Scientist: The target is UPF0102 protein F8390_04805 from Corynebacterium: MTRHQGDAGEAMAAEYLERQGYEIVQRNCVVQVEGFRAEIDIVARDPQAQQVVFVEVKFRATEADGAGVGAITPTKLRRMRRAAGVWLSLHRPAERCSPRVDVVDVGPWGIREHLKDVW

The starting minibinder is: SIDEDDEDERLIQKVLKVAKEDPKYKGITKKAAEDLVFRVMDNDEDDVIELFNGVDEDKVEEALKKLYNSDDADFEEASDDMVDLILEYLANQ

Colleague: All structures and outcomes here are computed predictions, not measurements.

Scientist: The first candidate has tyrosine in place of Phe38, which packs against target Gly35, Phe36 and Arg37, and serine in place of Tyr68, which contacts target Thr73 and Thr75. Is that an upgrade?

Colleague: No, a large predicted downgrade, with no reliable binding pose. Serine may be too small for that packing, but either mutation could be responsible.

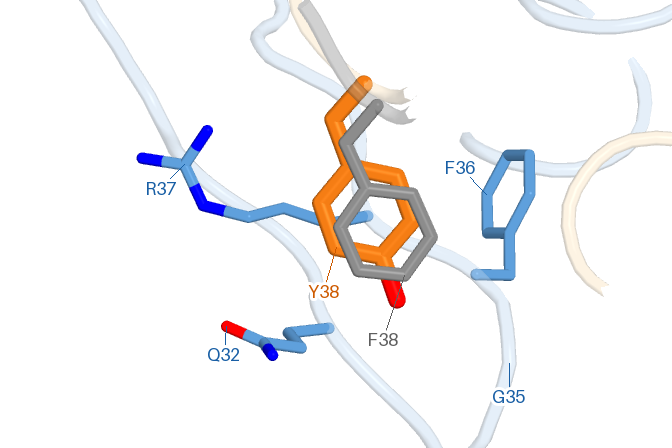
Tyrosine in place of Phe38 near target Gly35, Phe36 and Arg37, with old side chain gray, new orange and target blue. Each close-up shows one of several predicted models, with close polar atoms joined by dashes; a bond that most other predictions lack is treated as absent in the text.

Scientist: Next is leucine in place of Asp35, which salt-bridges target Arg37, and glycine in place of Ser70, whose backbone hydrogen-bonds to target Arg78. Briefly, the effect on binding?

Colleague: They are predicted to impair it severely, leaving the pose uncertain. Leucine cannot pair with arginine, and glycine may loosen the loop.

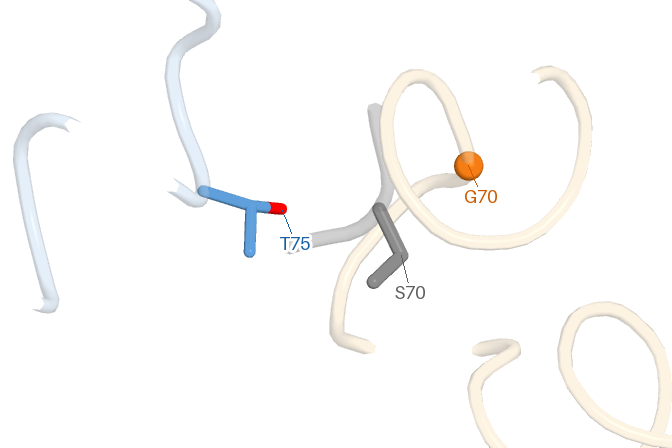
Glycine in place of Ser70, near target Thr75.

Scientist: Take glutamine in place of Met41, serine in place of Asp42 and glutamate in place of Asp44. Met41 packs against target Arg79; Asp42 salt-bridges it and hydrogen-bonds to target Glu39's backbone; Asp44 pairs with target Lys58. Keep or drop?

Colleague: Drop it; predicted binding suffers badly, with no dependable pose. Disturbing two partners of Arg79 together may be the cause.

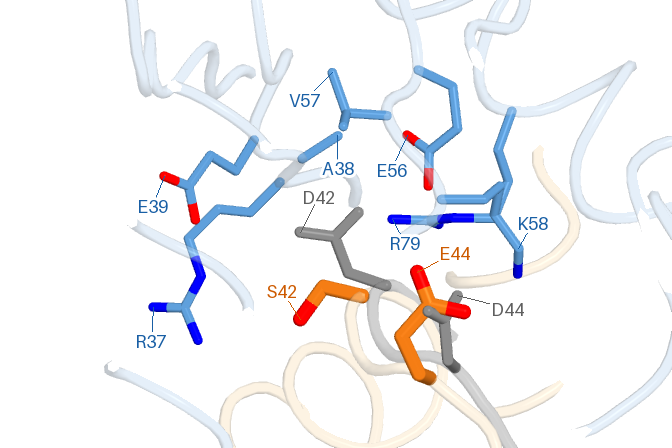
Glutamate in place of Asp44 and serine in place of Asp42, overlaid on the earlier pose near target Glu39, Lys58 and Arg79.

Scientist: Now glutamine in place of the binder's Glu34, which sits near the target's like-charged Glu34, and asparagine in place of Asp42, Arg79's partner. Is that deleterious?

Colleague: Yes, strongly deleterious in the prediction, and no clear pose emerges. Any relief of repulsion may be outweighed by losing the salt bridge.

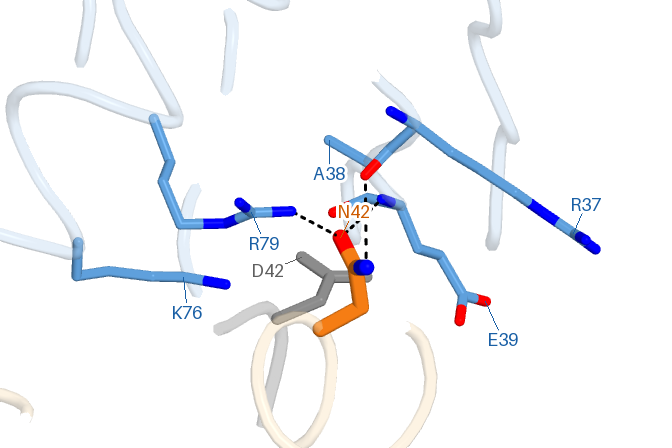
Asparagine in place of Asp42, near target Glu39 and Arg79.

Scientist: What about glutamine in place of Glu4, threonine in place of Asp42 and phenylalanine in place of Leu67? Glu4 contacts target Arg78 and Arg81, and Leu67's backbone hydrogen-bonds to target Thr75. Does binding improve on the best design so far?

Colleague: No, predicted binding declines. Phe67 keeps the backbone bond, but Gln4 loses steady contact, Thr42 only bonds through its backbone to target Lys76, and binder Phe38 loses some packing. Removing two acids facing arginines probably contributes.

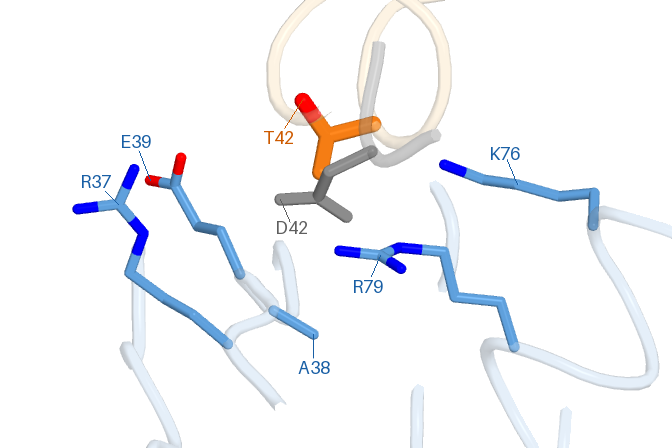
Threonine in place of Asp42, near target Lys76 and Arg79.

Scientist: With valine in place of Phe38, over target residues 35 to 37, and phenylalanine in place of Leu67, beside target Thr75, which way does affinity move?

Colleague: Sharply downward in the model, without a trustworthy pose. Phe67 allowed a pose previously, so I suspect valine is too small for this patch.

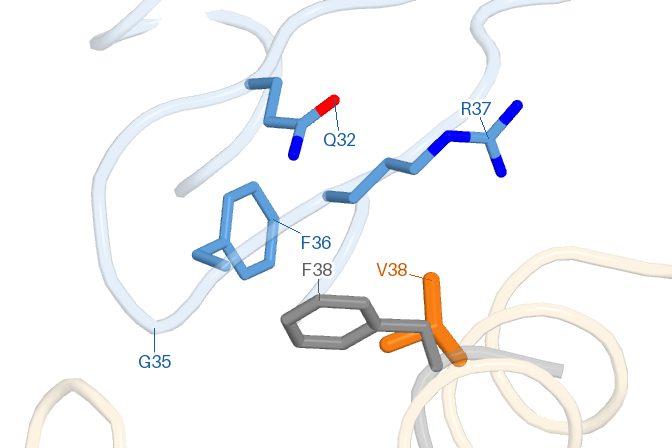
Valine in place of Phe38, near target Gly35, Phe36 and Arg37.

Scientist: Consider tyrosine in place of Glu4, asparagine in place of Asp42 and leucine in place of Tyr68. The originals contact target Arg81, Arg79 and Thr73, respectively. An upgrade?

Colleague: No, a steep predicted downgrade, with the pose unresolved. Two salt-bridging acids go at once, so leucine's own effect is unclear.

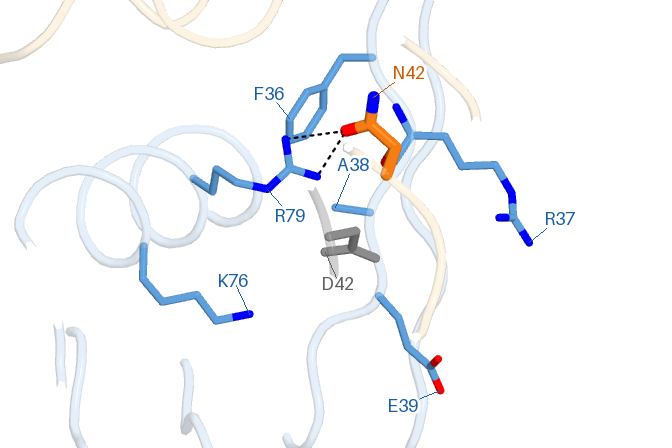
Asparagine in place of Asp42, near target Arg37, Glu39 and Arg79.

Scientist: Then threonine in place of Glu9, which grazes target Gly35, with lysine in place of Met41 and phenylalanine in place of Asp42, both against target Arg79. Briefly, the effect?

Colleague: Predicted binding is greatly impaired, with no convincing pose. Lysine may repel Arg79, while phenylalanine brings bulk where an acid made polar contacts.

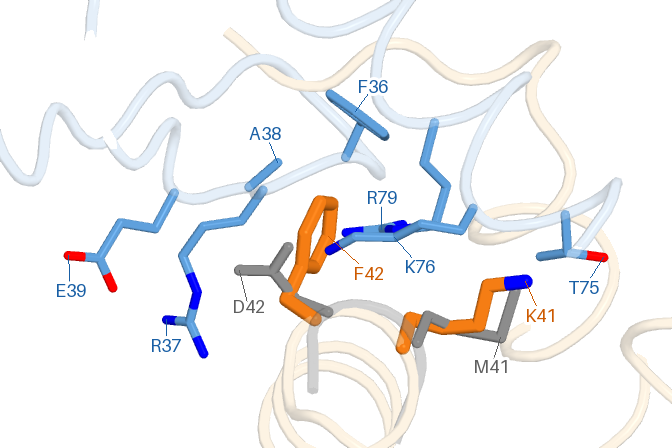
Phenylalanine in place of Asp42 and lysine in place of Met41, overlaid on the earlier pose near target Glu39 and Arg79.

Scientist: Would you keep or drop methionine in place of Tyr68, beside target Thr73 and Thr75, with glutamate in place of Asp72, which has no steady partner?

Colleague: Keep it; predicted binding improves, making this the best design so far. Met68 packs against target Thr73, Thr75 and Lys76 and makes backbone hydrogen bonds with both threonines. Glu72 reaches target Arg78. Methionine's flexibility and glutamate's length could both help.

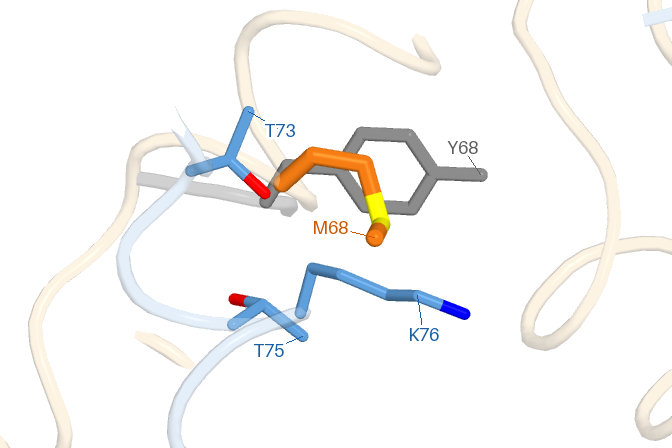
Methionine in place of Tyr68, near target Thr73, Thr75 and Lys76.

Scientist: On that design, take aspartate in place of Glu7, asparagine in place of Glu9 and asparagine in place of Asp42. Glu7 pairs with target Arg78, Glu9 now hydrogen-bonds to target Gly35, and Asp42 bridges target Lys76 and Arg79. Deleterious?

Colleague: No, predicted to be neutral, so they aren't carried forward. Asp7 keeps its salt bridge, Asn9 only brushes Gly35, and Asn42 hydrogen-bonds to Arg79 and target Arg37's backbone. Position 42's charge seems dispensable in this setting.

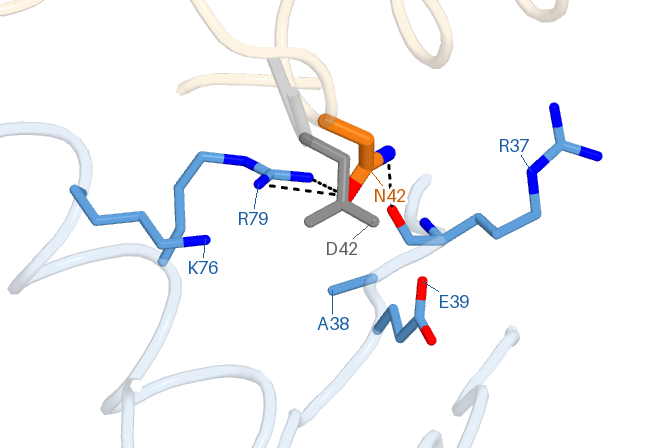
Asparagine in place of Asp42, near target Arg37, Lys76 and Arg79.

Scientist: Next come methionine in place of Asp44 and threonine in place of Asp47, both only skimming target Met1, plus asparagine in place of Met68, which lies against target Thr73, Thr75 and Lys76. Has binding improved?

Colleague: No, predicted binding falls heavily, and no firm pose remains. Short, polar asparagine probably cannot match methionine's packing, though losing two acids may also matter.

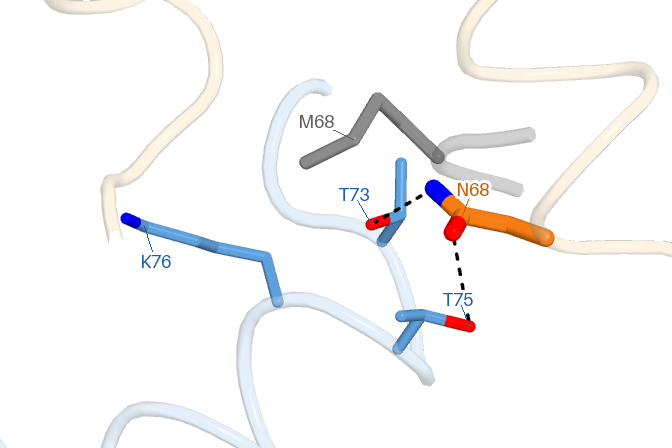
Asparagine in place of Met68, near target Thr73, Thr75 and Lys76.

Scientist: Now proline in place of Asp6, which packs against target Phe36 and salt-bridges target Arg82, plus glutamate in place of Arg39 and glutamate in place of Asp74, neither with a steady partner. Where does affinity go?

Colleague: Upward, as predicted affinity goes, and all three are carried forward. Pro6 packs against Phe36 and Arg82, binder Glu39 pairs with target Arg37, and Glu74 stays unengaged. Proline may steady the loop, and the charge reversal plausibly suits this basic surface.

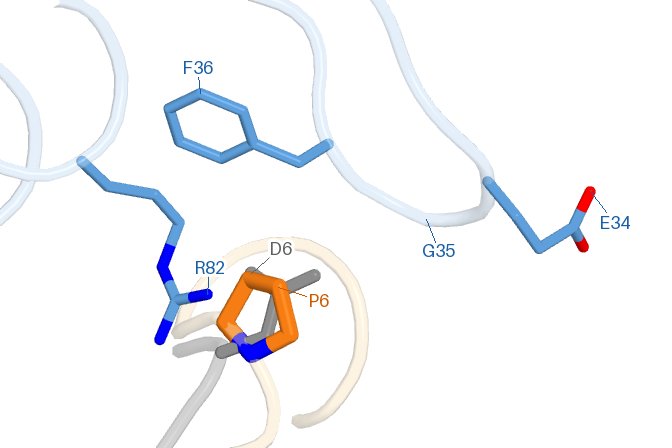
Proline in place of Asp6, near target Phe36 and Arg82.

Scientist: Is aspartate in place of Glu7, target Arg78's partner, with glutamate in place of Asp35, now hardly reaching target Arg37, an upgrade?

Colleague: Yes, a predicted upgrade, and the new best design so far. Asp7 retains its salt bridge and Glu35 forms one with Arg37. The longer reach is a plausible reason, though neither mutation appears alone.

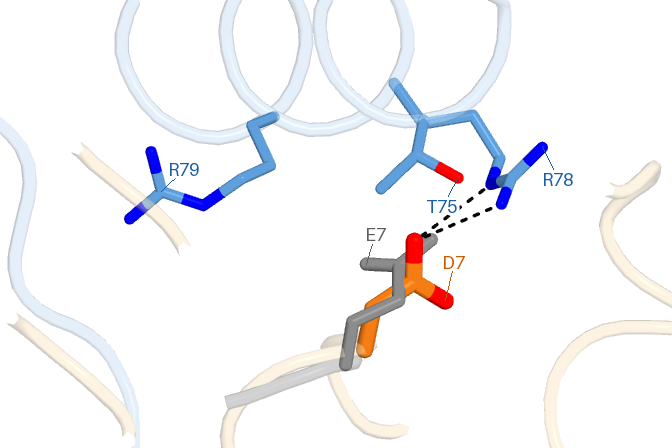
Aspartate in place of Glu7, near target Arg78 and Arg79.

Scientist: Briefly, what about tyrosine in place of Ser70 and glutamine in place of Glu72, both contacting target Arg78?

Colleague: No appreciable predicted effect, so neither stays. Tyr70 trades the backbone bond for packing against Arg78, while Gln72 nearly loses contact. Gains and losses may cancel.

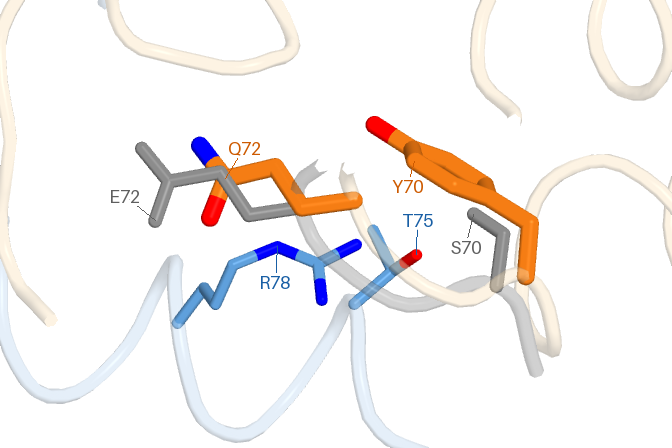
Tyrosine in place of Ser70 and glutamine in place of Glu72, near target Thr75 and Arg78.

Scientist: Keep or drop methionine in place of Pro6, against target Phe36 and Arg82, with glutamine in place of Asp7, paired with target Arg78?

Colleague: Drop it; modelled binding suffers. Met6 leaves Phe36 and scarcely meets Arg82, Gln7 swaps the salt bridge for a hydrogen bond and packing, and binder Glu9 loses its backbone bond to target Gly35. Lost packing and charge may both count.

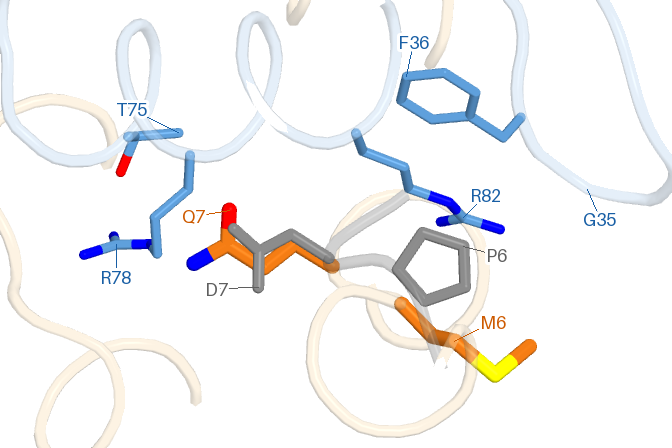
Glutamine in place of Asp7 and methionine in place of Pro6, near target Phe36, Arg78 and Arg82.

Scientist: Is serine in place of Pro6, with tryptophan in place of Phe38, deleterious? Both originals pack against target Phe36 and nearby residues.

Colleague: No, it is predicted to be neutral, and isn't adopted. Both replacements keep their packing partners, although binder Glu9, Glu35 and Met41 each lose a polar contact. A compact residue at 6 and a large ring at 38 seem tolerable.

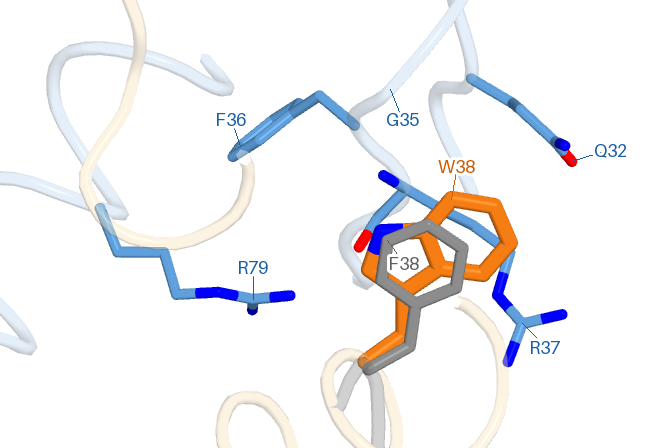
Tryptophan in place of Phe38, near target Gly35, Phe36 and Arg37.

Scientist: Take methionine in place of Glu35, glutamate in place of Ser70 and leucine in place of Phe75. Glu35 pairs with target Arg37, Ser70 bonds to target Arg78, and Phe75 grazes target Thr75 and Arg78. Does this beat the best design so far?

Colleague: No, predicted binding declines greatly. Glu70 keeps the backbone bond, but Met35 loses the salt bridge and Leu75 has no steady contact. Losing that bridge was tolerated just before, so these contacts don't fully explain the drop.

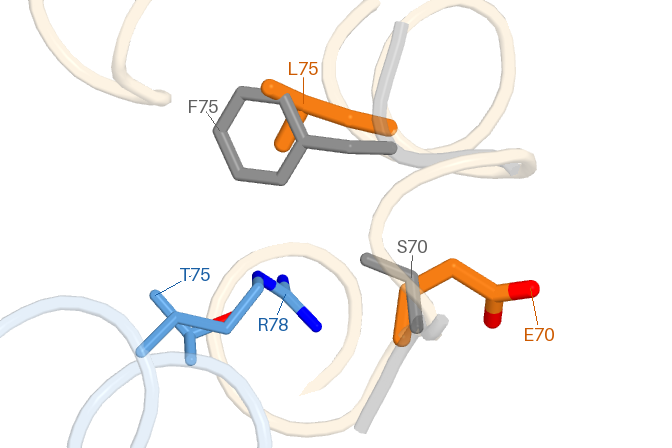
Glutamate in place of Ser70 and leucine in place of Phe75, near target Thr75 and Arg78.

Scientist: Which design is best overall?

Colleague: The one carrying Pro6, Asp7, Glu35, Glu39, Met68, Glu72 and Glu74. It is predicted to bind far better than the start, with a confidently modelled interface: SIDEDPDDERLIQKVLKVAKEDPKYKGITKKAAEELVFEVMDNDEDDVIELFNGVDEDKVEEALKKLMNSDEAEFEEASDDMVDLILEYLANQ

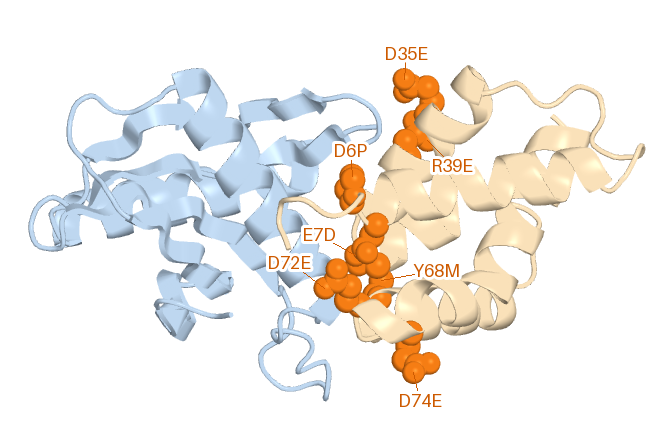
The final complex, target pale blue and binder pale orange, with side chains differing from the start as orange spheres.

Scientist: So what does this target want?

Colleague: The predictions favor acids facing its basic residues: binder Asp7 at Arg78, Glu35 at Arg37, and Asp8 and Asp42 at Arg79, with asparagine tolerable at 42 in one setting. They favor a compact residue at binder position 6 and phenylalanine or tryptophan at 38, both against target Phe36. Binder Met41 packs against target Arg79, Met68 against target Thr73, Thr75 and Lys76, and Glu72 against target Arg78, supported by backbone bonds from binder positions 67, 68 and 70.

Since mutations always came in groups, the warnings are tentative. The predictions disfavor small side chains at 38, short polar ones at 68, hydrophobic ones at 35, and disturbing 41 and 42 together.